Biochemist: The target is a bacterial dihydrofolate reductase, the enzyme that reduces dihydrofolate to tetrahydrofolate.

Its sequence is: MIRYVRAQVTGKHQRQQCSSTKMSIIGIVAIDRNFAIGKGGTLPWHYPADMKFFKQTTIGNAVVMGSRTWQTLKRPLPDRMNIVLTTKQGIGVDSVVTLPDVKSVLTLAKTLTRDLFVIGGAQVYEAFLPHIDRWVVTEVPLSVEGADTFMPANFLEGFELYEVRQLDEELRAKFYERSRT

The starting design is a 92-residue minibinder: MSKKLRRFLKISLKLLKQYIKLEGYDENLFSEEELEELVKESFKSFRKKYFGEEYDEDDDDENDESTSKDNPPEFFEYLVKQYKERVRRRLQ

Structure prediction before any mutation:
């Protein structure tokens, strides 16, 4: 009998998060069948199950986003450290951190015992690609007509699927970790 | 104190407060004034570490350019170390 099997049977997250020195940079994204993530600067769907899953996955951690994604939120995400990647001034409000580049975000993340979630948009995902340890991908059952914003075609290159979670009747979340070499 | 430096220190304080909350430290262990002083003191010692033996803040207040070149992420890492040491001393 393998000890890690017993840990999985208990269903506790303790075994993964008991590594006190582990901080992960995690890309989290919802995509349609064609890897679309946006149309006209907004999310072209509304799935409450995905919104609930996103909250449950990211709460208690840091999140980093671009200024366009920030503009869609109206308010900082509660109970998370909100980081906006931008060189522009005047975006920062109470409870929001603005940083000018990826290196600044990475240096801040080193100070945390919590994870850093990269939550978009497309340019921010692309900028963090070399640094992402894991992907959490919600697949929505759509092919959005006229989508103009996509994930990079190879964003999962070098990653292996390790868990599929059914969120509701329509949606699945897929969990990827970087492949061993 | 220059305008850019004052803004930088305010941003650093805001970052520290969010760090304290996220990492589960007692938000009431230090007053607002104590945290502000920690940020200022940490910045002075950080500048000495980067620019040599002594650094006089008054010498840098004549021009904004020197303070704008400080990398906030490197200072923040230093600031967190100073904060954690203050927490250790307060709780002993």

Where does it sit?

Structural biologist: Its first and third helices lie against a target helix bearing Leu108 and Thr111, strand residues Met81 and Val97, and the loops around Ser95 and Leu112. Every structure and binding outcome here is computed rather than measured.

Biochemist: What does Y19R do, in the binder's first helix?

Structural biologist: It gives a predicted loss. Tyr19 rests against the target's Thr111 and Leu112 and hydrogen-bonds to the Thr111 backbone. The arginine mutant cannot be placed reliably, perhaps because a charge is unwelcome beside the leucine.

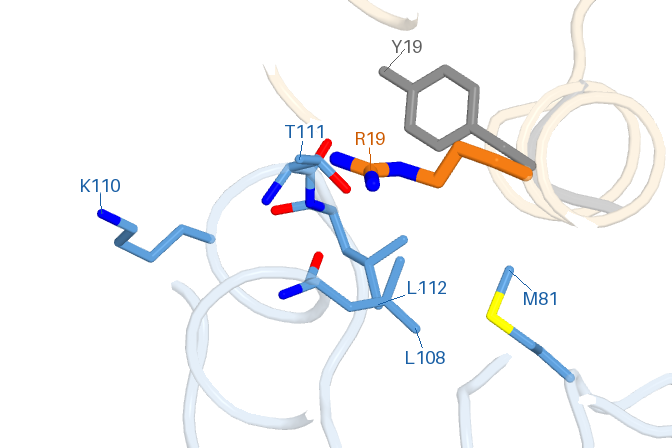
Y19R laid onto the earlier pose near target Thr111 and Leu112, with the old side chain gray, the new one orange and target residues blue. Dashes in these pictures mark polar contacts in a single prediction; only those that persist from model to model count as bonds in the text.

Biochemist: And E23D, one turn along?

Structural biologist: Predicted binding is reduced. Glu23 touches the target's Leu112 and Thr113, hydrogen-bonding to both the backbone and side chain of the threonine. Aspartate keeps the charge but is a carbon shorter, so it may not reach, though its pose is uncertain.

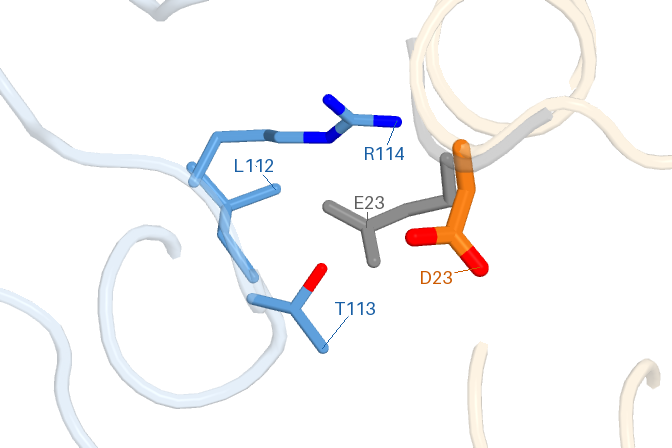
E23D laid onto the earlier pose, with target Leu112, Thr113 and Arg114.

Biochemist: What about V80N, in the third helix?

Structural biologist: It is predicted to diminish binding. Val80 leans on the target's Thr111, whereas the mutant has no dependable placement. A polar amide is probably a poorer partner for the threonine's methyl group.

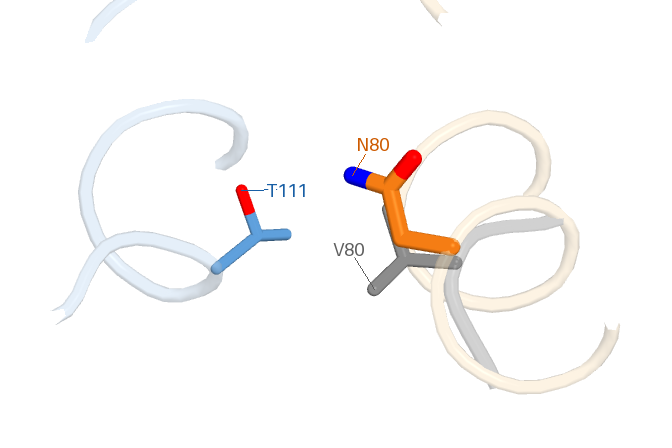
V80N overlaid on the earlier pose, beside target Thr111.

Biochemist: How does Q18H fare, in the first helix?

Structural biologist: Predicted binding is improved, making this the current lead. Gln18 contacts only the target's Ser95, with a hydrogen bond to its backbone. His18 bonds to the Asp94 backbone instead and lies against Met81, Ser95, Val96 and Val97. The ring's broader footprint seems to outweigh two lost contacts: binder Arg7's packing against target Gln89, and binder Tyr19's hydrogen bond.

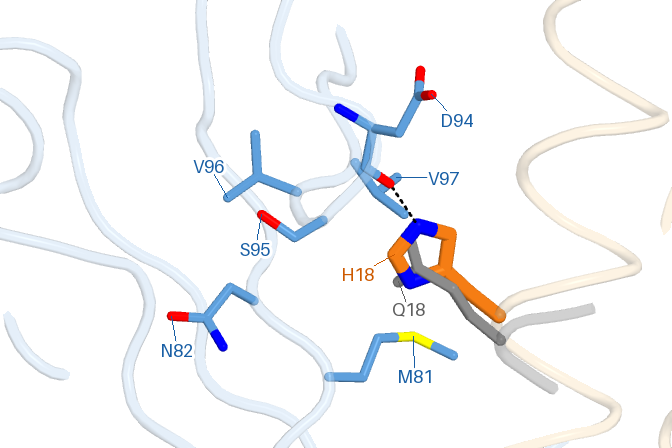
Q18H with target Met81 and Asp94 through Val97.

Biochemist: With His18 carried forward, what does N71V do in a binder loop?

Structural biologist: That mutant is less likely to bind, by the model. Asn71 only grazes the target's Ser104, and valine makes no lasting contact. Binder His18 also loses touch with target Val96, but these small changes don't clearly explain the result.

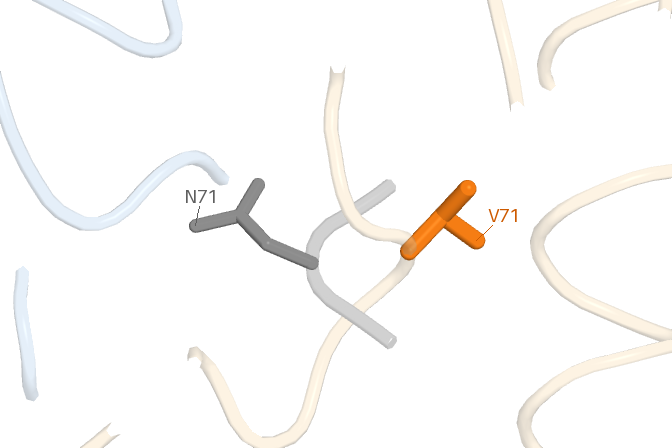
N71V, with the old binder laid onto the new pose and no target residue close enough to draw.

Biochemist: And E74K, in the same loop?

Structural biologist: A large predicted loss. Glu74 forms a salt bridge with the target's Lys103. The mutant finds no convincing pose, plausibly because the substitution turns that attraction into repulsion.

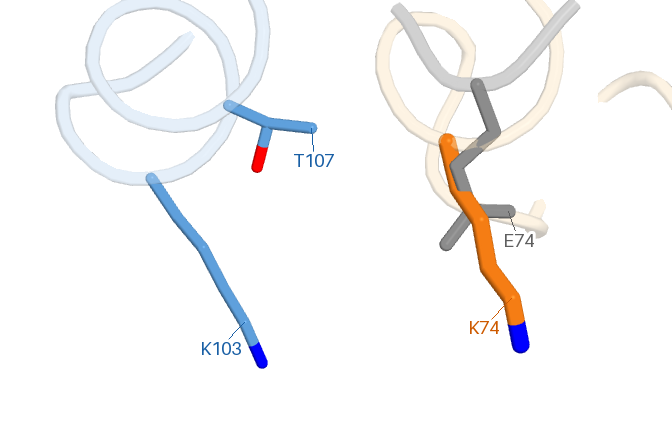
E74K with target Lys103 and Thr107.

Biochemist: What happens next door with P73S?

Structural biologist: Predicted binding drops. Pro73 nestles against the target's Ser104 and Thr107, and with serine the binder's placement becomes doubtful. Proline offers nonpolar surface and a constrained backbone, and either could matter.

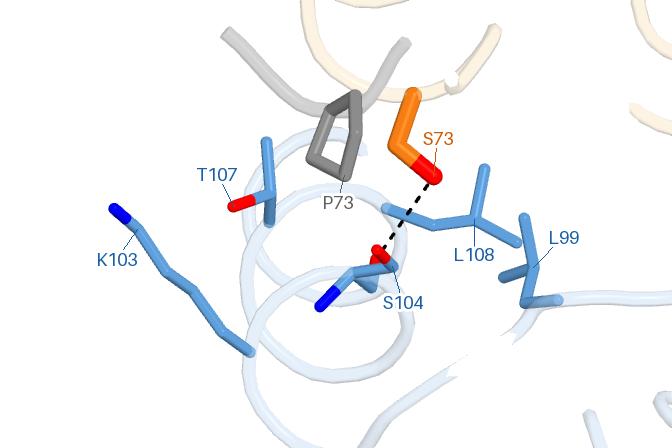
P73S with target Lys103, Ser104 and Thr107.

Biochemist: And R7S, early in the first helix?

Structural biologist: Predicted binding is essentially unchanged, so the current lead keeps arginine. Arg7 hydrogen-bonds to the target's Gln89, while serine has no regular partner. That bond appears to be worth little.

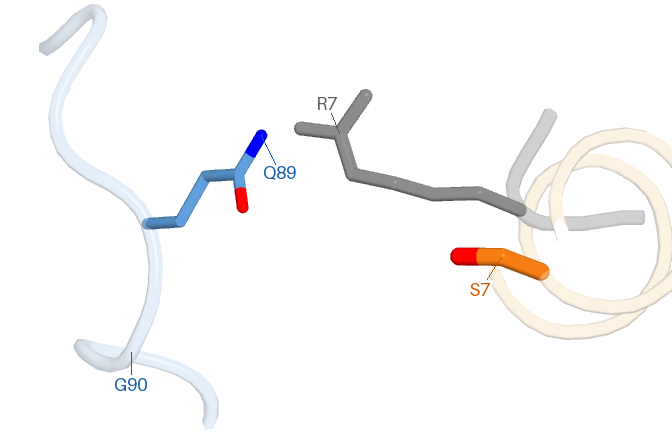
R7S with target Gln89 and Gly90.

Biochemist: What about L22F, farther along that helix?

Structural biologist: It is predicted to boost binding and joins His18 in the current lead. Leu22 sits among the target's Asn61, Met81, Leu112 and Arg114, its backbone hydrogen-bonded to Arg114. Phe22 keeps all this and reaches Gly60, suggesting that the larger ring fills the space better. Elsewhere, binder Leu15 gains contact with target Leu108, and binder Pro73 with target Lys103, while binder Lys14 lets go of target Val93, Asp94 and Val96.

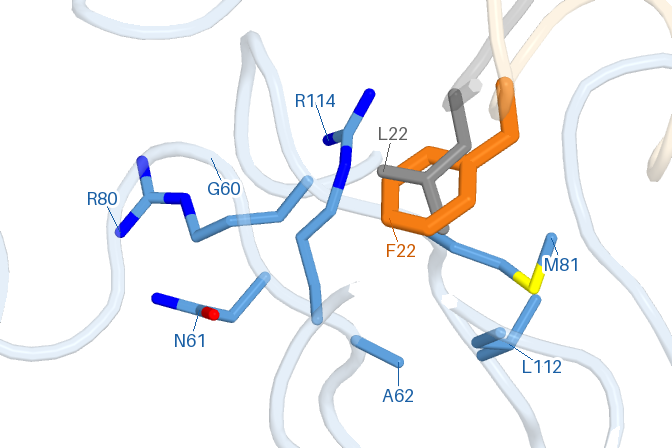
L22F among target Gly60, Asn61, Met81, Leu112 and Arg114.

Biochemist: How does E77D compare, in the third helix?

Structural biologist: Predicted binding is sharply reduced. In the current lead, Glu77 lies against the target's Thr111. The shorter aspartate may not reach, but the mutant's pose is unreliable, and that contact hardly explains so large an effect.

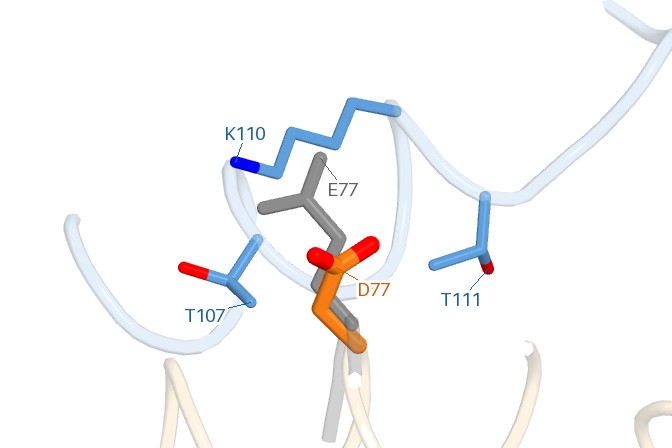
E77D with target Thr107, Lys110 and Thr111.

Biochemist: What does the charge reversal R7E do?

Structural biologist: It makes no appreciable predicted difference and isn't kept. Arg7 now only brushes the target's Gln89, and glutamate holds no stable contact. The position seems indifferent to charge.

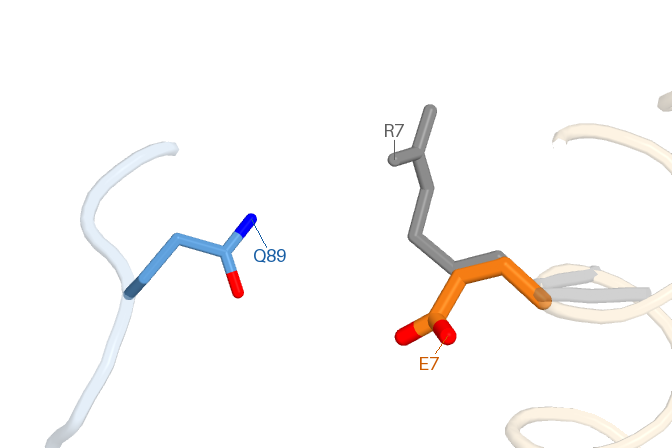
R7E near target Gln89.

Biochemist: And F22E?

Structural biologist: The model makes this mutant far less likely to bind. Phe22's ring lies against the target's Met81, Leu112 and their neighbours, while glutamate yields no trustworthy pose. Burying a carboxylate there would probably be costly, even with the target's Arg114 nearby.

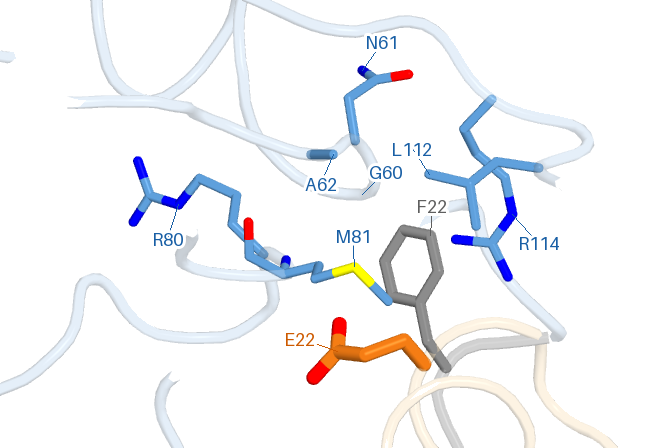
F22E laid onto the earlier pose, with target Asn61, Met81, Leu112 and Arg114.

Biochemist: What about E77R?

Structural biologist: It brings a large predicted loss. Glu77's contact with the target's Thr111 gives way to an uncertain pose. Arginine may repel target Lys110, which forms a salt bridge with Glu77 in the starting design. Since aspartate also fares badly, charge alone cannot be the explanation.

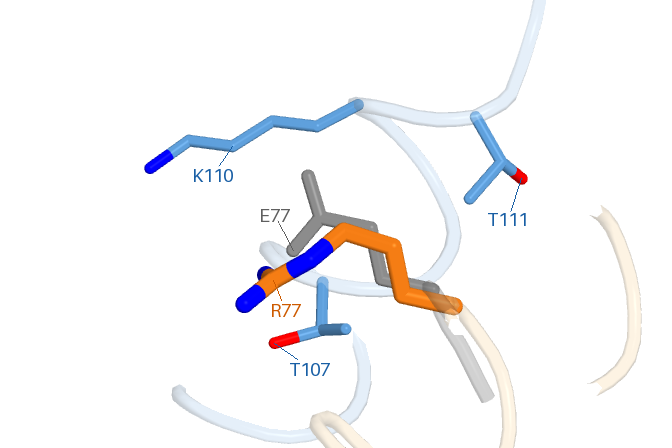
E77R with target Thr107, Lys110 and Thr111.

Biochemist: How does V80Y do?

Structural biologist: It is predicted to diminish binding greatly. Valine fits against the target's Thr111, but the tyrosine mutant cannot be positioned with confidence. The ring may be too bulky, which together with V80N suggests a need for something compact and nonpolar.

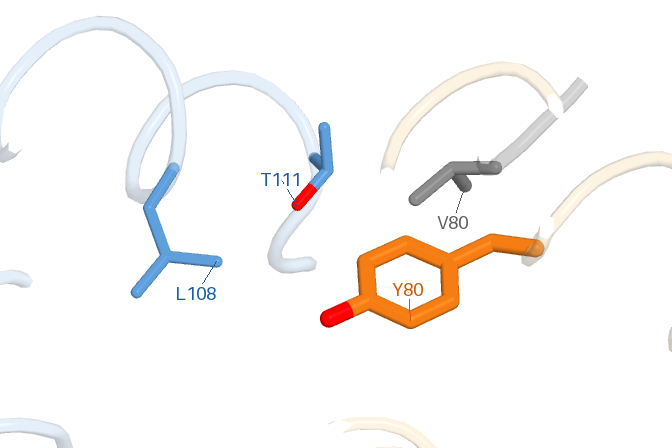
V80Y with target Leu108 and Thr111.

Biochemist: And H18N?

Structural biologist: Predicted binding falls steeply. His18 bonds to the target's Asp94 backbone and covers Ser95, Val96 and Val97, whereas asparagine retains only Val97. Binder Leu15 also loses target Leu108. Binder Lys14 regains its earlier contacts, but they apparently cannot make up for the ring.

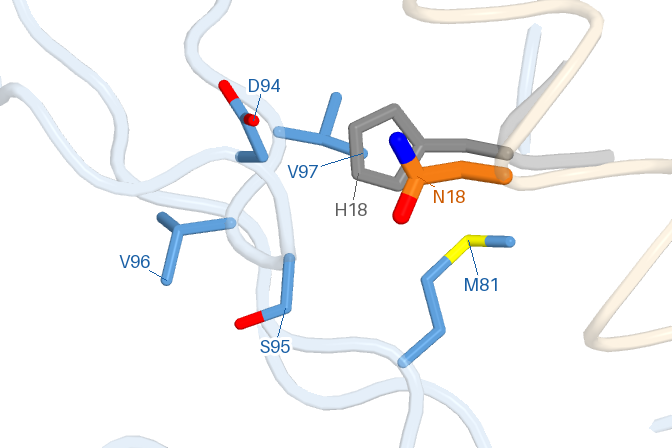
H18N with target Met81 and Asp94 through Val97.

Biochemist: What does S12Q do, in the first helix?

Structural biologist: It gives a predicted gain and enters the current lead. Neither serine nor glutamine contacts the target consistently, and binder Leu15 loses target Leu108, so the contacts don't explain it. Glutamine favors helices more than serine does and might steady this one.

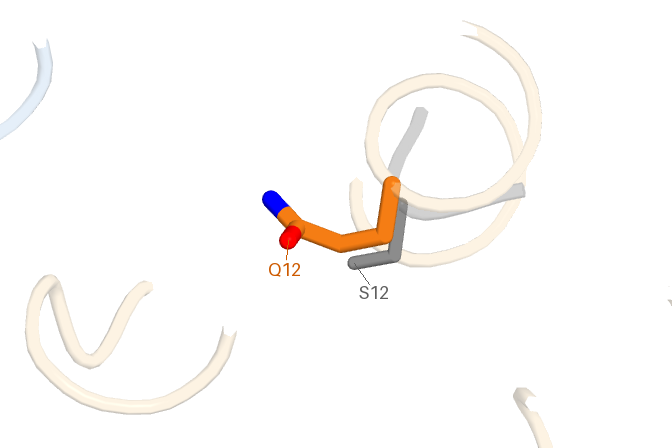
S12Q, with no target residue close enough to draw.

Biochemist: And Y19V?

Structural biologist: Predicted binding is greatly improved, and the substitution is kept. Tyr19 touches the target's Thr111 and Leu112, and valine only Leu112. Meanwhile, binder Phe22 gains target Arg80 and binder Glu74 gains target Thr107, while binder Pro73 and Glu77 lose target Lys103 and Thr111, respectively. A small nonpolar side chain may let the surfaces settle together in a way that neither tyrosine nor the long, charged arginine allows.

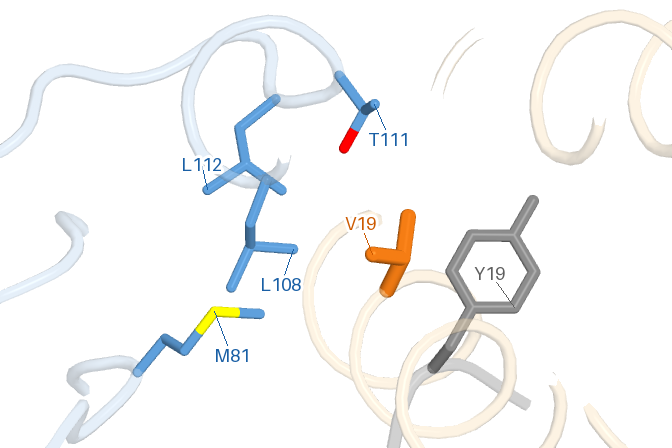
Y19V with target Met81, Leu108, Thr111 and Leu112.

Biochemist: Which design ranks best overall?

Structural biologist: S12Q/Q18H/Y19V/L22F, which has a confidently modelled interface and far better predicted binding than the start.

Its sequence is: MSKKLRRFLKIQLKLLKHVIKFEGYDENLFSEEELEELVKESFKSFRKKYFGEEYDEDDDDENDESTSKDNPPEFFEYLVKQYKERVRRRLQ

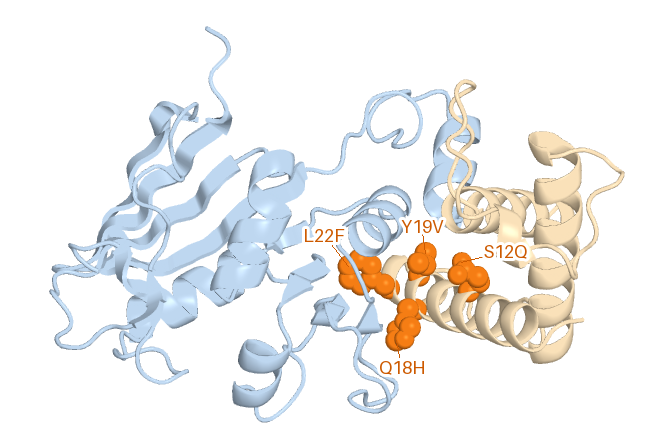
The whole final complex, with the target pale blue, the binder pale orange and the S12Q/Q18H/Y19V/L22F side chains as orange spheres.

Biochemist: So what does this target want from a binder?

Structural biologist: On the binder's first helix, the predictions favor histidine at 18 to meet the target's Asp94 to Val97 stretch, a small nonpolar residue at 19 against target Leu112, an aromatic ring at 22 beside target Met81 and Leu112, and glutamate at 23 to reach target Thr113. In the binder's loop and third helix, they favor Pro73, Glu74 paired with target Lys103, Glu77 against the target helix, and compact Val80 on target Thr111. Binder Phe76 also rests on that helix, though no mutant tests it.

Binder position 7 tolerates either charge, while Gln12 and Asn71 are preferred for reasons the contacts leave open. The predictions argue against shortening Glu23 or Glu77, putting positive charge at 19, 74 or 77, trading the ring at 18 for an amide or the ring at 22 for an acid, and placing a polar or bulky side chain at 80.